Student: The target is a DUF4296 domain-containing protein from Ekhidna, with this sequence: MRSIFLTVLVIVCSCTGSNVPEDLINREKMVKVMTEIHLLESKISNLYLADGDSIQVVYDHYEKLLFQDLGITQDQYERSFNYYVDNPNEFEKIYTTVVDSLMEKEKRFK

The starting antibody Fv, numbered sequentially along its heavy chain (HC) and light chain (LC), is: VH: QVQLVQSGSEVKKPGASVKVSCKASGYISRNAFISWVRQAPGQGLEWMGWIRFGRGKRKYGNNLQGRVTVTTDTSTATAYMEVRSLTSDDTAVYYCARQGPPFLGNLPDVWGQGTLVTVSS VL: DVVMTQSPLSLPVTLGQPASISCRSSQSLLSDLGNNYLNWFQQRPGQSPRRLIYKASNRDSGVPDRFSGSGSGTTFTLKISRVEAEDVGIYYCMQDFDTKYTFGQGTKVEIK

Predicted starting complex, target first:
């Protein structure tokens, strides 16, 4: 019992060195969210060739709808993204999976 | 596809501030990073910082001692970089660059044309 | 901060001959997944920088195949298999593994 607590305390001290958001989007859902964001960006950038200002407004509108469908807020997404970007090895794992998912979806559209 | 067009050259006195704009000619991803890089005459490239376009996250290099602020305006697809308390050592060409997320290295690197800032008494 | 050190700083070369530039980092650029986050840039006289190589060995689109990158961890090399007149300029390595990016000092390539 005492040695287990000491081990847990050391582990907790190591974990408390990071600023983890209370509502952090986990890696699996972050992959889904980011994959959907990249798909949205591709659709918007290809759909209409108006000036960049108009495309930005259209993107912002549909991003809000996407967050609603995914059950997350923009602030939650930004806090989660900022956490992962400060953790390069974890962020790389997320982005590698996002790229794989995008490539798989590209194959299905052929 | 996307081009980055920077504001024109500027001449400043020591102690003044300068703000350089960097406008994208097309859509710029919310996952893109806008980096600012400067180059003093005859010298190498010096990374100044980056900002996520349309987001609050940013990082700065240590060499500018908190004198740099970077911002974006999504409504105009424009990034800004401001250097305060200018000295003659800040005379340089200032570049903006759109770089993809750190791990998507296959996204093309896009650079602005550079903005010469001259600081002289 | 990750310090990037290039060698040589000046590289006179003969047209048609190979050229080699080294870059060392003060910290490993090797990720847990086995990728090296080291980039090579070219800056031709009077031009903005252009990325040639990302992740140590991947050429960007439109970069001639005479450019190749290699290395891992802390030691990296850019090679030009056969130097052409248009290759004159300054070459920089840059790390983007740490979120505060850093450049090497640059290597000036000149034709003799």
């Amino acid at each position: 019992m005492r040695s287990i607590f000491l081990t847990v305390l050391v582990i907790v001290c190591s974990c408390t060195g990071s600023n983890v958001p209370e509502d952090l989007i986990n890696r699996e859902k972050m992959v889904k969210v980011m994959t959907e964001i990249h798909l949205l960006e591709s659709k918007i950038s290809n759909l209409y060739l108006a000036d960049g200002d108009s495309i930005q407004v259209v993107y912002d509108h549909y991003e809000k709808l996407l967050f609603q469908d995914l059950g997350i807020t923009q602030d939650q997404y930004e806090r989660s993204f900022n956490y992962y970007v400060d953790n390069p090895n974890e962020f790389e794992k997320i982005y590698t999976t996002v790229v794989d998912s995008l490539m798989e979806k590209e194959k299905r559209f052929k | 596809q996307v081009q980055l067009v920077q504001s024109g050259s500027e001449v400043k006195k020591p102690g003044a501030s300068v703000k350089v704009s960097c406008k994208a000619s097309g859509y710029i991803s919310r996952n893109a990073f806008i980096s600012w890089v400067r180059q003093a005459p005859g010298q190498g490239l010096e990374w100044m910082g980056w900002i996520r376009f349309g987001r609050g996250k940013r990082k700065y290099g240590n060499n500018l001692q908190g004198r740099v602020t970077v911002t974006t305006d999504t409504s105009t697809a424009t990034a800004y970089m401001e250097v305060r308390s200018l000295t003659s050592d800040d005379t340089a060409v200032y570049y903006c660059a759109r770089q993809g997320p750190p791990f998507l290295g296959n996204l093309p690197d896009v650079w602005g044309q550079g903005t010469l800032v001259t600081v002289s008494s | 901060d990750v310090v990037m050190t290039q060698s040589p700083l000046s590289l006179p070369v003969t047209l048609g001959q190979p050229a080699s530039i080294s870059c060392r980092s003060s910290q490993s650029l090797l990720s847990d997944l086995g990728n090296n986050y080291l980039n090579w840039f070219q800056q031709r006289p009077g031009q903005s920088p252009r990325r040639l190589i990302y992740k140590a060995s991947n050429r960007d689109s439109g970069v001639p195949d005479r450019f190749s990158g290699s290395g891992s961890g802390t030691t990296f090399t850019l090679k030009i298999s056969r130097v052409e007149a248009e290759d004159v300029g300054i070459y920089y390595c840059m790390q983007d593994f740490d979120t505060k990016y850093t450049f090497g000092q640059g290597t000036k390539v000149e034709i003799k």

Tutor: The structures and changes in binding are all predictions, not measurements.

Student: What does HC Arg52Glu/LC Leu33Asp do in the first trial?

Tutor: It is predicted to diminish binding greatly. In the parent sequence, our running best, HC Arg52 forms a salt bridge with target Glu78 and rests against target Phe81, while LC Leu33 lies against target Glu92 and Lys93. The variant cannot be placed reliably, so its contacts are unknown. Both mutations put a negative charge near a target glutamate, which suggests repulsion, but neither can be blamed alone.

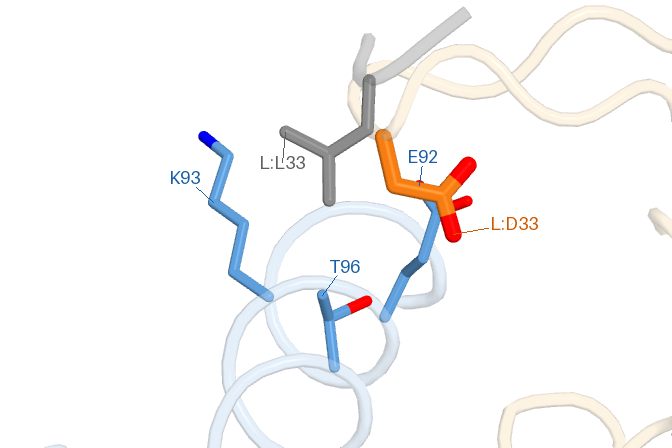
LC Leu33Asp is overlaid on the parent's pose, with the old side chain gray, the new one orange, and target Glu92, Lys93 and Thr96 blue. These views use one predicted model apiece and draw its polar contacts as dashes; a bond that most other predictions lack is treated as absent in the text.

Student: What about HC Arg30Ser, in CDR-H1?

Tutor: That variant is a far poorer predicted binder. Arginine forms a salt bridge with target Asp60, hydrogen-bonds to target Gln56 and leans on target Tyr59. Serine keeps the backbone hydrogen bond to target Glu41 and adds another from its side chain, while HC Thr74 meets target Gln56. These gains apparently cannot replace arginine's reach and charge.

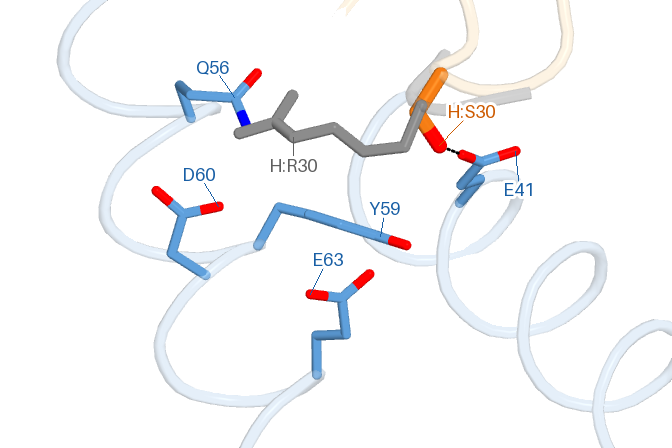
HC Arg30Ser is shown with target Glu41, Gln56, Tyr59, Asp60 and Glu63.

Student: And HC Ser29Arg, next door?

Tutor: Predicted binding is about the same, so the parent sequence stays. Serine's hydrogen bond to target Glu41 gives way to packing against that residue, and HC Phe33 gains contact with target Phe81. No salt bridge appears with the new arginine, so a nearby acid does not guarantee one.

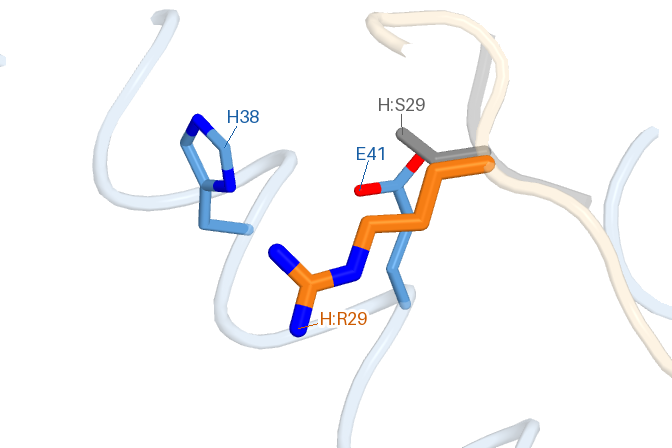
HC Ser29Arg appears beside target His38 and Glu41.

Student: How does HC Lys59His fare in CDR-H2?

Tutor: It performs on a par with the parent sequence in silico and is not kept. The salt bridge to target Asp86 becomes a hydrogen bond, which may be an adequate substitute. Elsewhere, HC Phe103 loses contact with target Pro88, and LC Asp32 trades its salt bridge with target Lys93 for a hydrogen bond to target Asn89.

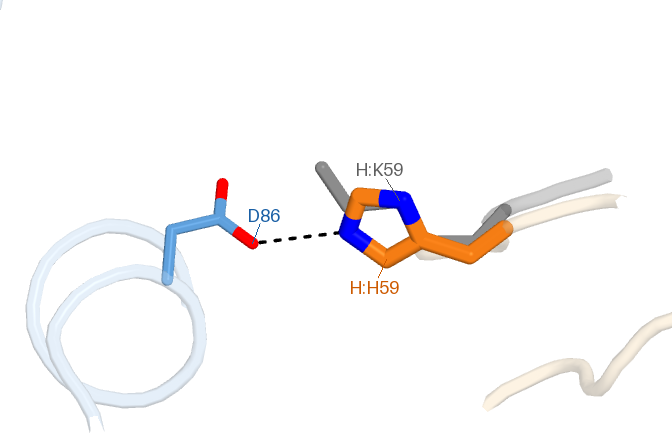
HC Lys59His is drawn with target Asp86.

Student: What happens with HC Arg30Asn?

Tutor: It is expected to hurt binding badly. There is no dependable model of this complex, so asparagine's contacts are unknown. Like serine, though, it is shorter than arginine and neutral. Both results suggest that this position needs a long, positive side chain that reaches target Asp60.

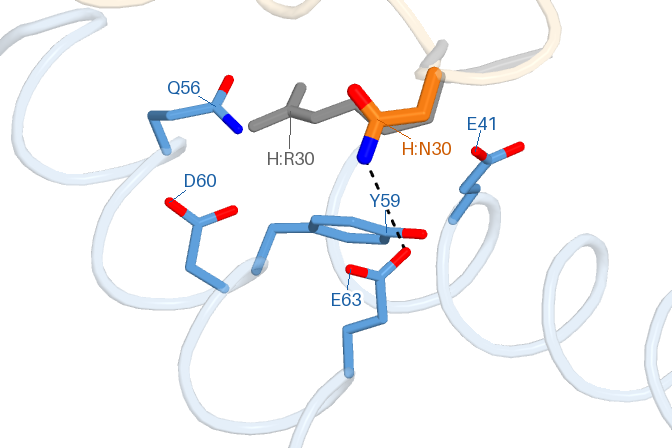
HC Arg30Asn is shown near target Glu41, Gln56, Tyr59, Asp60 and Glu63.

Student: What comes of the trial with HC Ile28Leu?

Tutor: Predicted binding hardly moves, and isoleucine stays. Either side chain only grazes target Gln56, which may explain the tolerance. Farther off, HC Phe33 picks up target Phe81, and LC Asp32 again swaps its bridge to target Lys93 for a hydrogen bond to target Asn89.

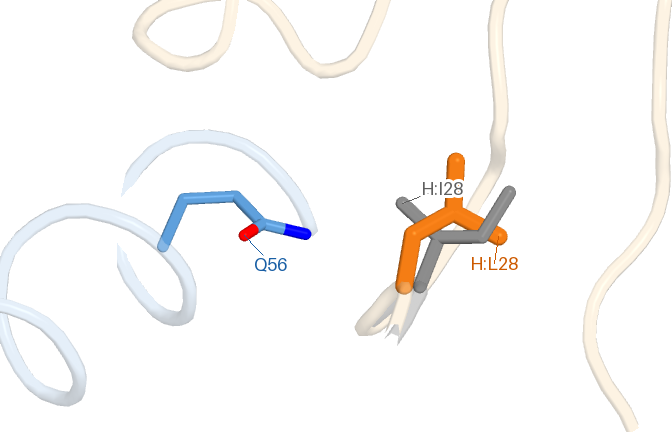
HC Ile28Leu appears with target Gln56.

Student: And LC Ser31Ala, in CDR-L1?

Tutor: It is predicted to bind about equally well and is not carried forward. Serine's hydrogen bond to target Glu92 disappears, and alanine merely brushes that residue and target Asn89. The backbone of LC Leu33 gains a hydrogen bond to target Glu92, perhaps compensating.

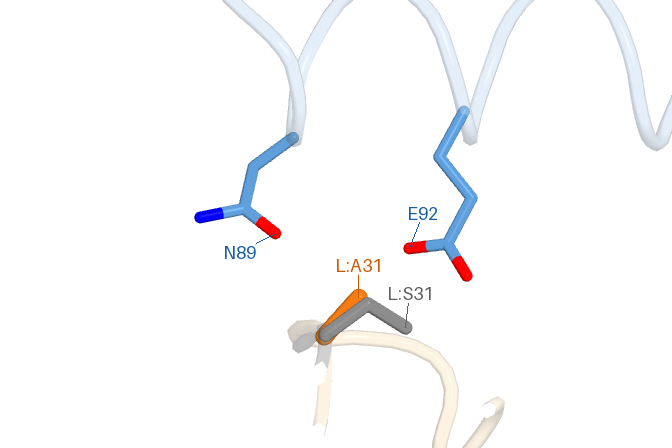
LC Ser31Ala is drawn beside target Asn89 and Glu92.

Student: How about HC Phe53Leu/LC Phe97Leu?

Tutor: The pair is roughly neutral in silico, leaving the parent sequence unchanged. HC Phe53 only skims target Gln56, LC Phe97 sits against target Pro88, and neither leucine holds a lasting contact. Among other shifts, HC Arg55 switches its salt bridge from target Glu78 to Asp75, and HC Phe33 meets target Phe81. Neither replaced ring seems essential.

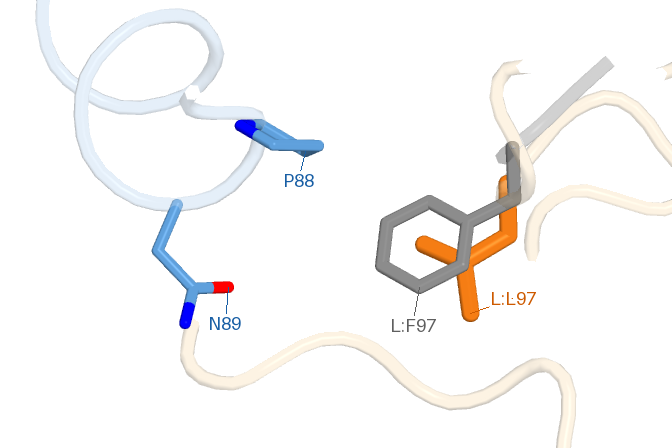
LC Phe97Leu is shown with target Pro88 and Asn89.

Student: What does HC Arg52Ile do?

Tutor: It is predicted to boost binding, and the variant becomes the parent sequence. Isoleucine gives up the salt bridge to target Glu78 but keeps contact with target Phe81 and adds target Val85. A branched, nonpolar side chain plausibly suits this hydrophobic patch of helix better.

Nearby, HC Arg55 settles against target Tyr77 and Phe81. The backbone of HC Gly26 also gains a hydrogen bond to target Gln56, although LC Asp32 loses its packing with target Asn89 and its bridge to target Lys93.

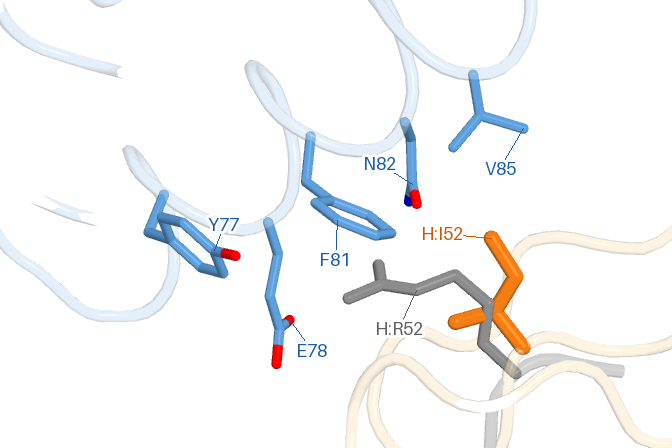
HC Arg52Ile appears among target Tyr77, Glu78, Phe81, Asn82 and Val85.

Student: On that background, what is the effect of HC Phe53Gly/LC Asp96Trp?

Tutor: The variant underperforms in silico and is dropped. Neither position touches the target consistently, before or after, and the mixed gains and losses elsewhere offer no clear explanation. Glycine might loosen CDR-H2, or tryptophan might crowd CDR-L3, but this trial cannot separate them.

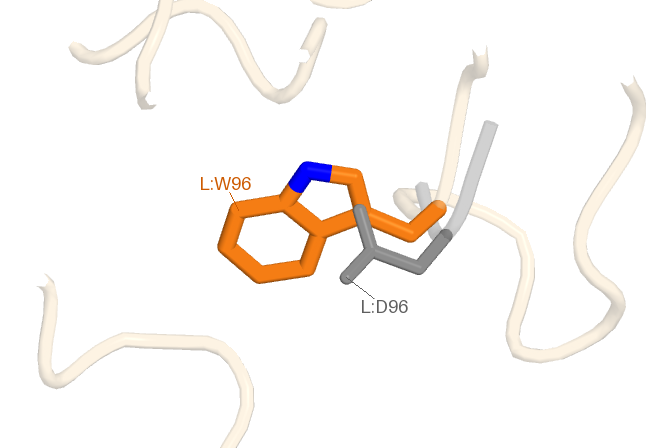
LC Asp96Trp is shown with no target residue close enough to draw.

Student: And HC Phe103Pro, in CDR-H3?

Tutor: This variant is predicted to bind better and takes over as the parent sequence. Phenylalanine lies against target Pro88, Phe91, Glu92 and Tyr95, and proline retains all but the first. HC Pro101 gains contact with target Phe91 and LC Asp32 repacks against target Asn89, while HC Arg55 loses its bridge to target Glu78. Proline restricts the backbone, so it may hold the loop in a shape that fits this surface.

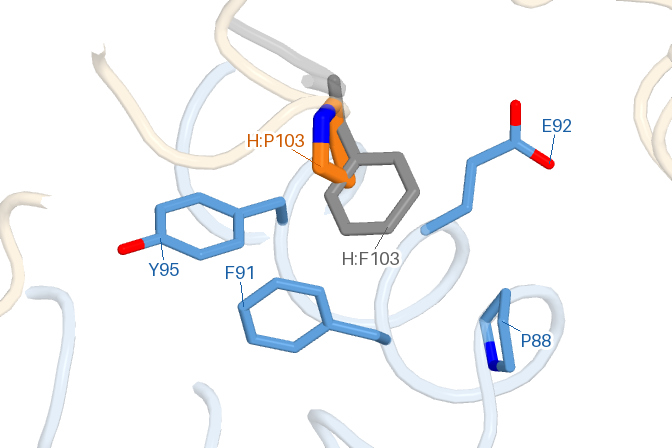
HC Phe103Pro is drawn with target Pro88, Phe91, Glu92 and Tyr95.

Student: How does HC Lys57Tyr compare?

Tutor: It is expected to make little difference, so lysine stays. Both residues pack against target Asn82 and Val85. Tyrosine replaces the salt bridge to target Asp86 with a hydrogen bond and packing, while some contacts with target Gln56 and Phe81 disappear elsewhere. The exchange seems to even out.

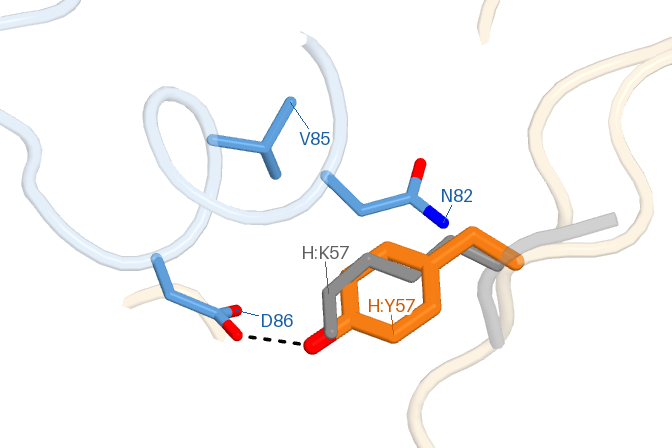
HC Lys57Tyr appears beside target Asn82, Val85 and Asp86.

Student: What about HC Asn31Thr/HC Gly56Ser?

Tutor: Together they outperform the parent sequence in silico, and both are kept. HC Asn31 hydrogen-bonds to target Tyr77 and touches target Phe81, whereas threonine drops that bond and nestles against target His38 and Phe81. HC Ser56 lightly touches target Glu78 and Asn82, where glycine has no stable contact.

HC Arg55 regains its bridge to target Glu78 but leaves target Tyr77 and Phe81, and HC Phe33 leaves target Val85. Threonine's methyl group may suit its aromatic neighbors, but the credit belongs to the pair.

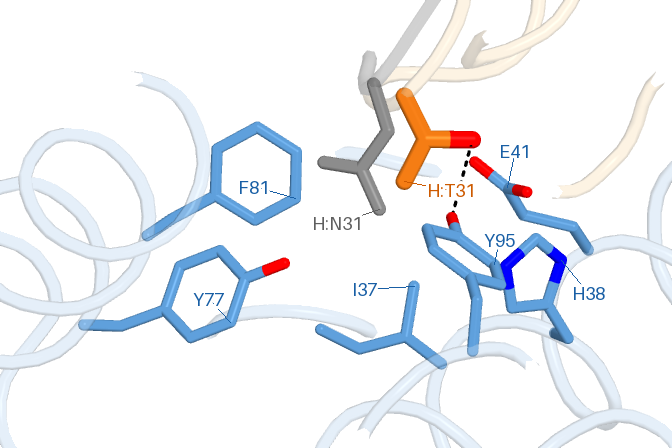
HC Asn31Thr is shown among target Ile37, His38, Glu41, Tyr77, Phe81 and Tyr95.

Student: And the trial with HC Lys57Tyr/LC Lys100Leu?

Tutor: It gives a comparable predicted binder, and neither mutation is kept. Tyrosine again exchanges the salt bridge to target Asp86 for a hydrogen bond, packing against target Asn82, Val85 and Asp86. LC position 100 makes no persistent contact with either side chain. LC Thr99 shifts from target Asp86 to Val85, one of several rearrangements with no evident net effect.

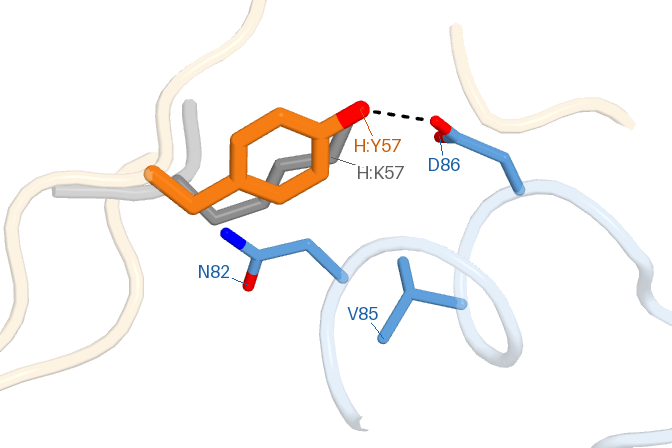
HC Lys57Tyr is drawn with target Asn82, Val85 and Asp86.

Student: Which design comes out best overall?

Tutor: The one carrying HC Asn31Thr/Arg52Ile/Gly56Ser/Phe103Pro. It is predicted to bind far better than the start, with a confidently modelled interface. Its sequence is: VH: QVQLVQSGSEVKKPGASVKVSCKASGYISRTAFISWVRQAPGQGLEWMGWIIFGRSKRKYGNNLQGRVTVTTDTSTATAYMEVRSLTSDDTAVYYCARQGPPPLGNLPDVWGQGTLVTVSS VL: DVVMTQSPLSLPVTLGQPASISCRSSQSLLSDLGNNYLNWFQQRPGQSPRRLIYKASNRDSGVPDRFSGSGSGTTFTLKISRVEAEDVGIYYCMQDFDTKYTFGQGTKVEIK

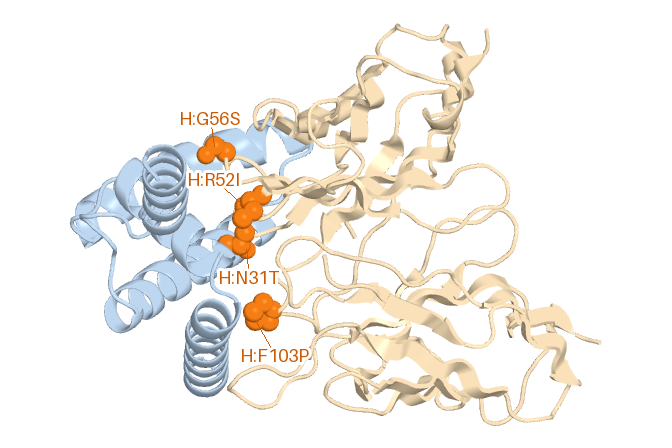
The whole final complex shows the target in pale blue and the binder in pale orange, with side chains that differ from the start as orange spheres.

Student: So what does this target want from a binder?

Tutor: The predictions favor positive charges that reach the target's acids, together with compact packing on its hydrophobic patches. The clearest case for charge is HC Arg30, which spans target Gln56, Tyr59 and Asp60. HC Arg55 also pairs with target Glu63 and Glu78, though no trial changes it. At target Asp86, a hydrogen-bonding residue can stand in for either HC Lys57 or HC Lys59.

For packing, they favor isoleucine at HC 52 against target Phe81, proline at HC 103 against target Phe91 and Tyr95, and threonine at HC 31 combined with serine at HC 56. In the model, HC Tyr27 also covers target Glu41, Ile55, Gln56 and Tyr59, while LC Asn35 and Tyr37 hydrogen-bond to target Glu92, but these positions are untested.

The predictions argue against short, neutral residues at HC 30, against acids at HC 52 and LC 33 together, and against combining glycine at HC 53 with tryptophan at LC 96.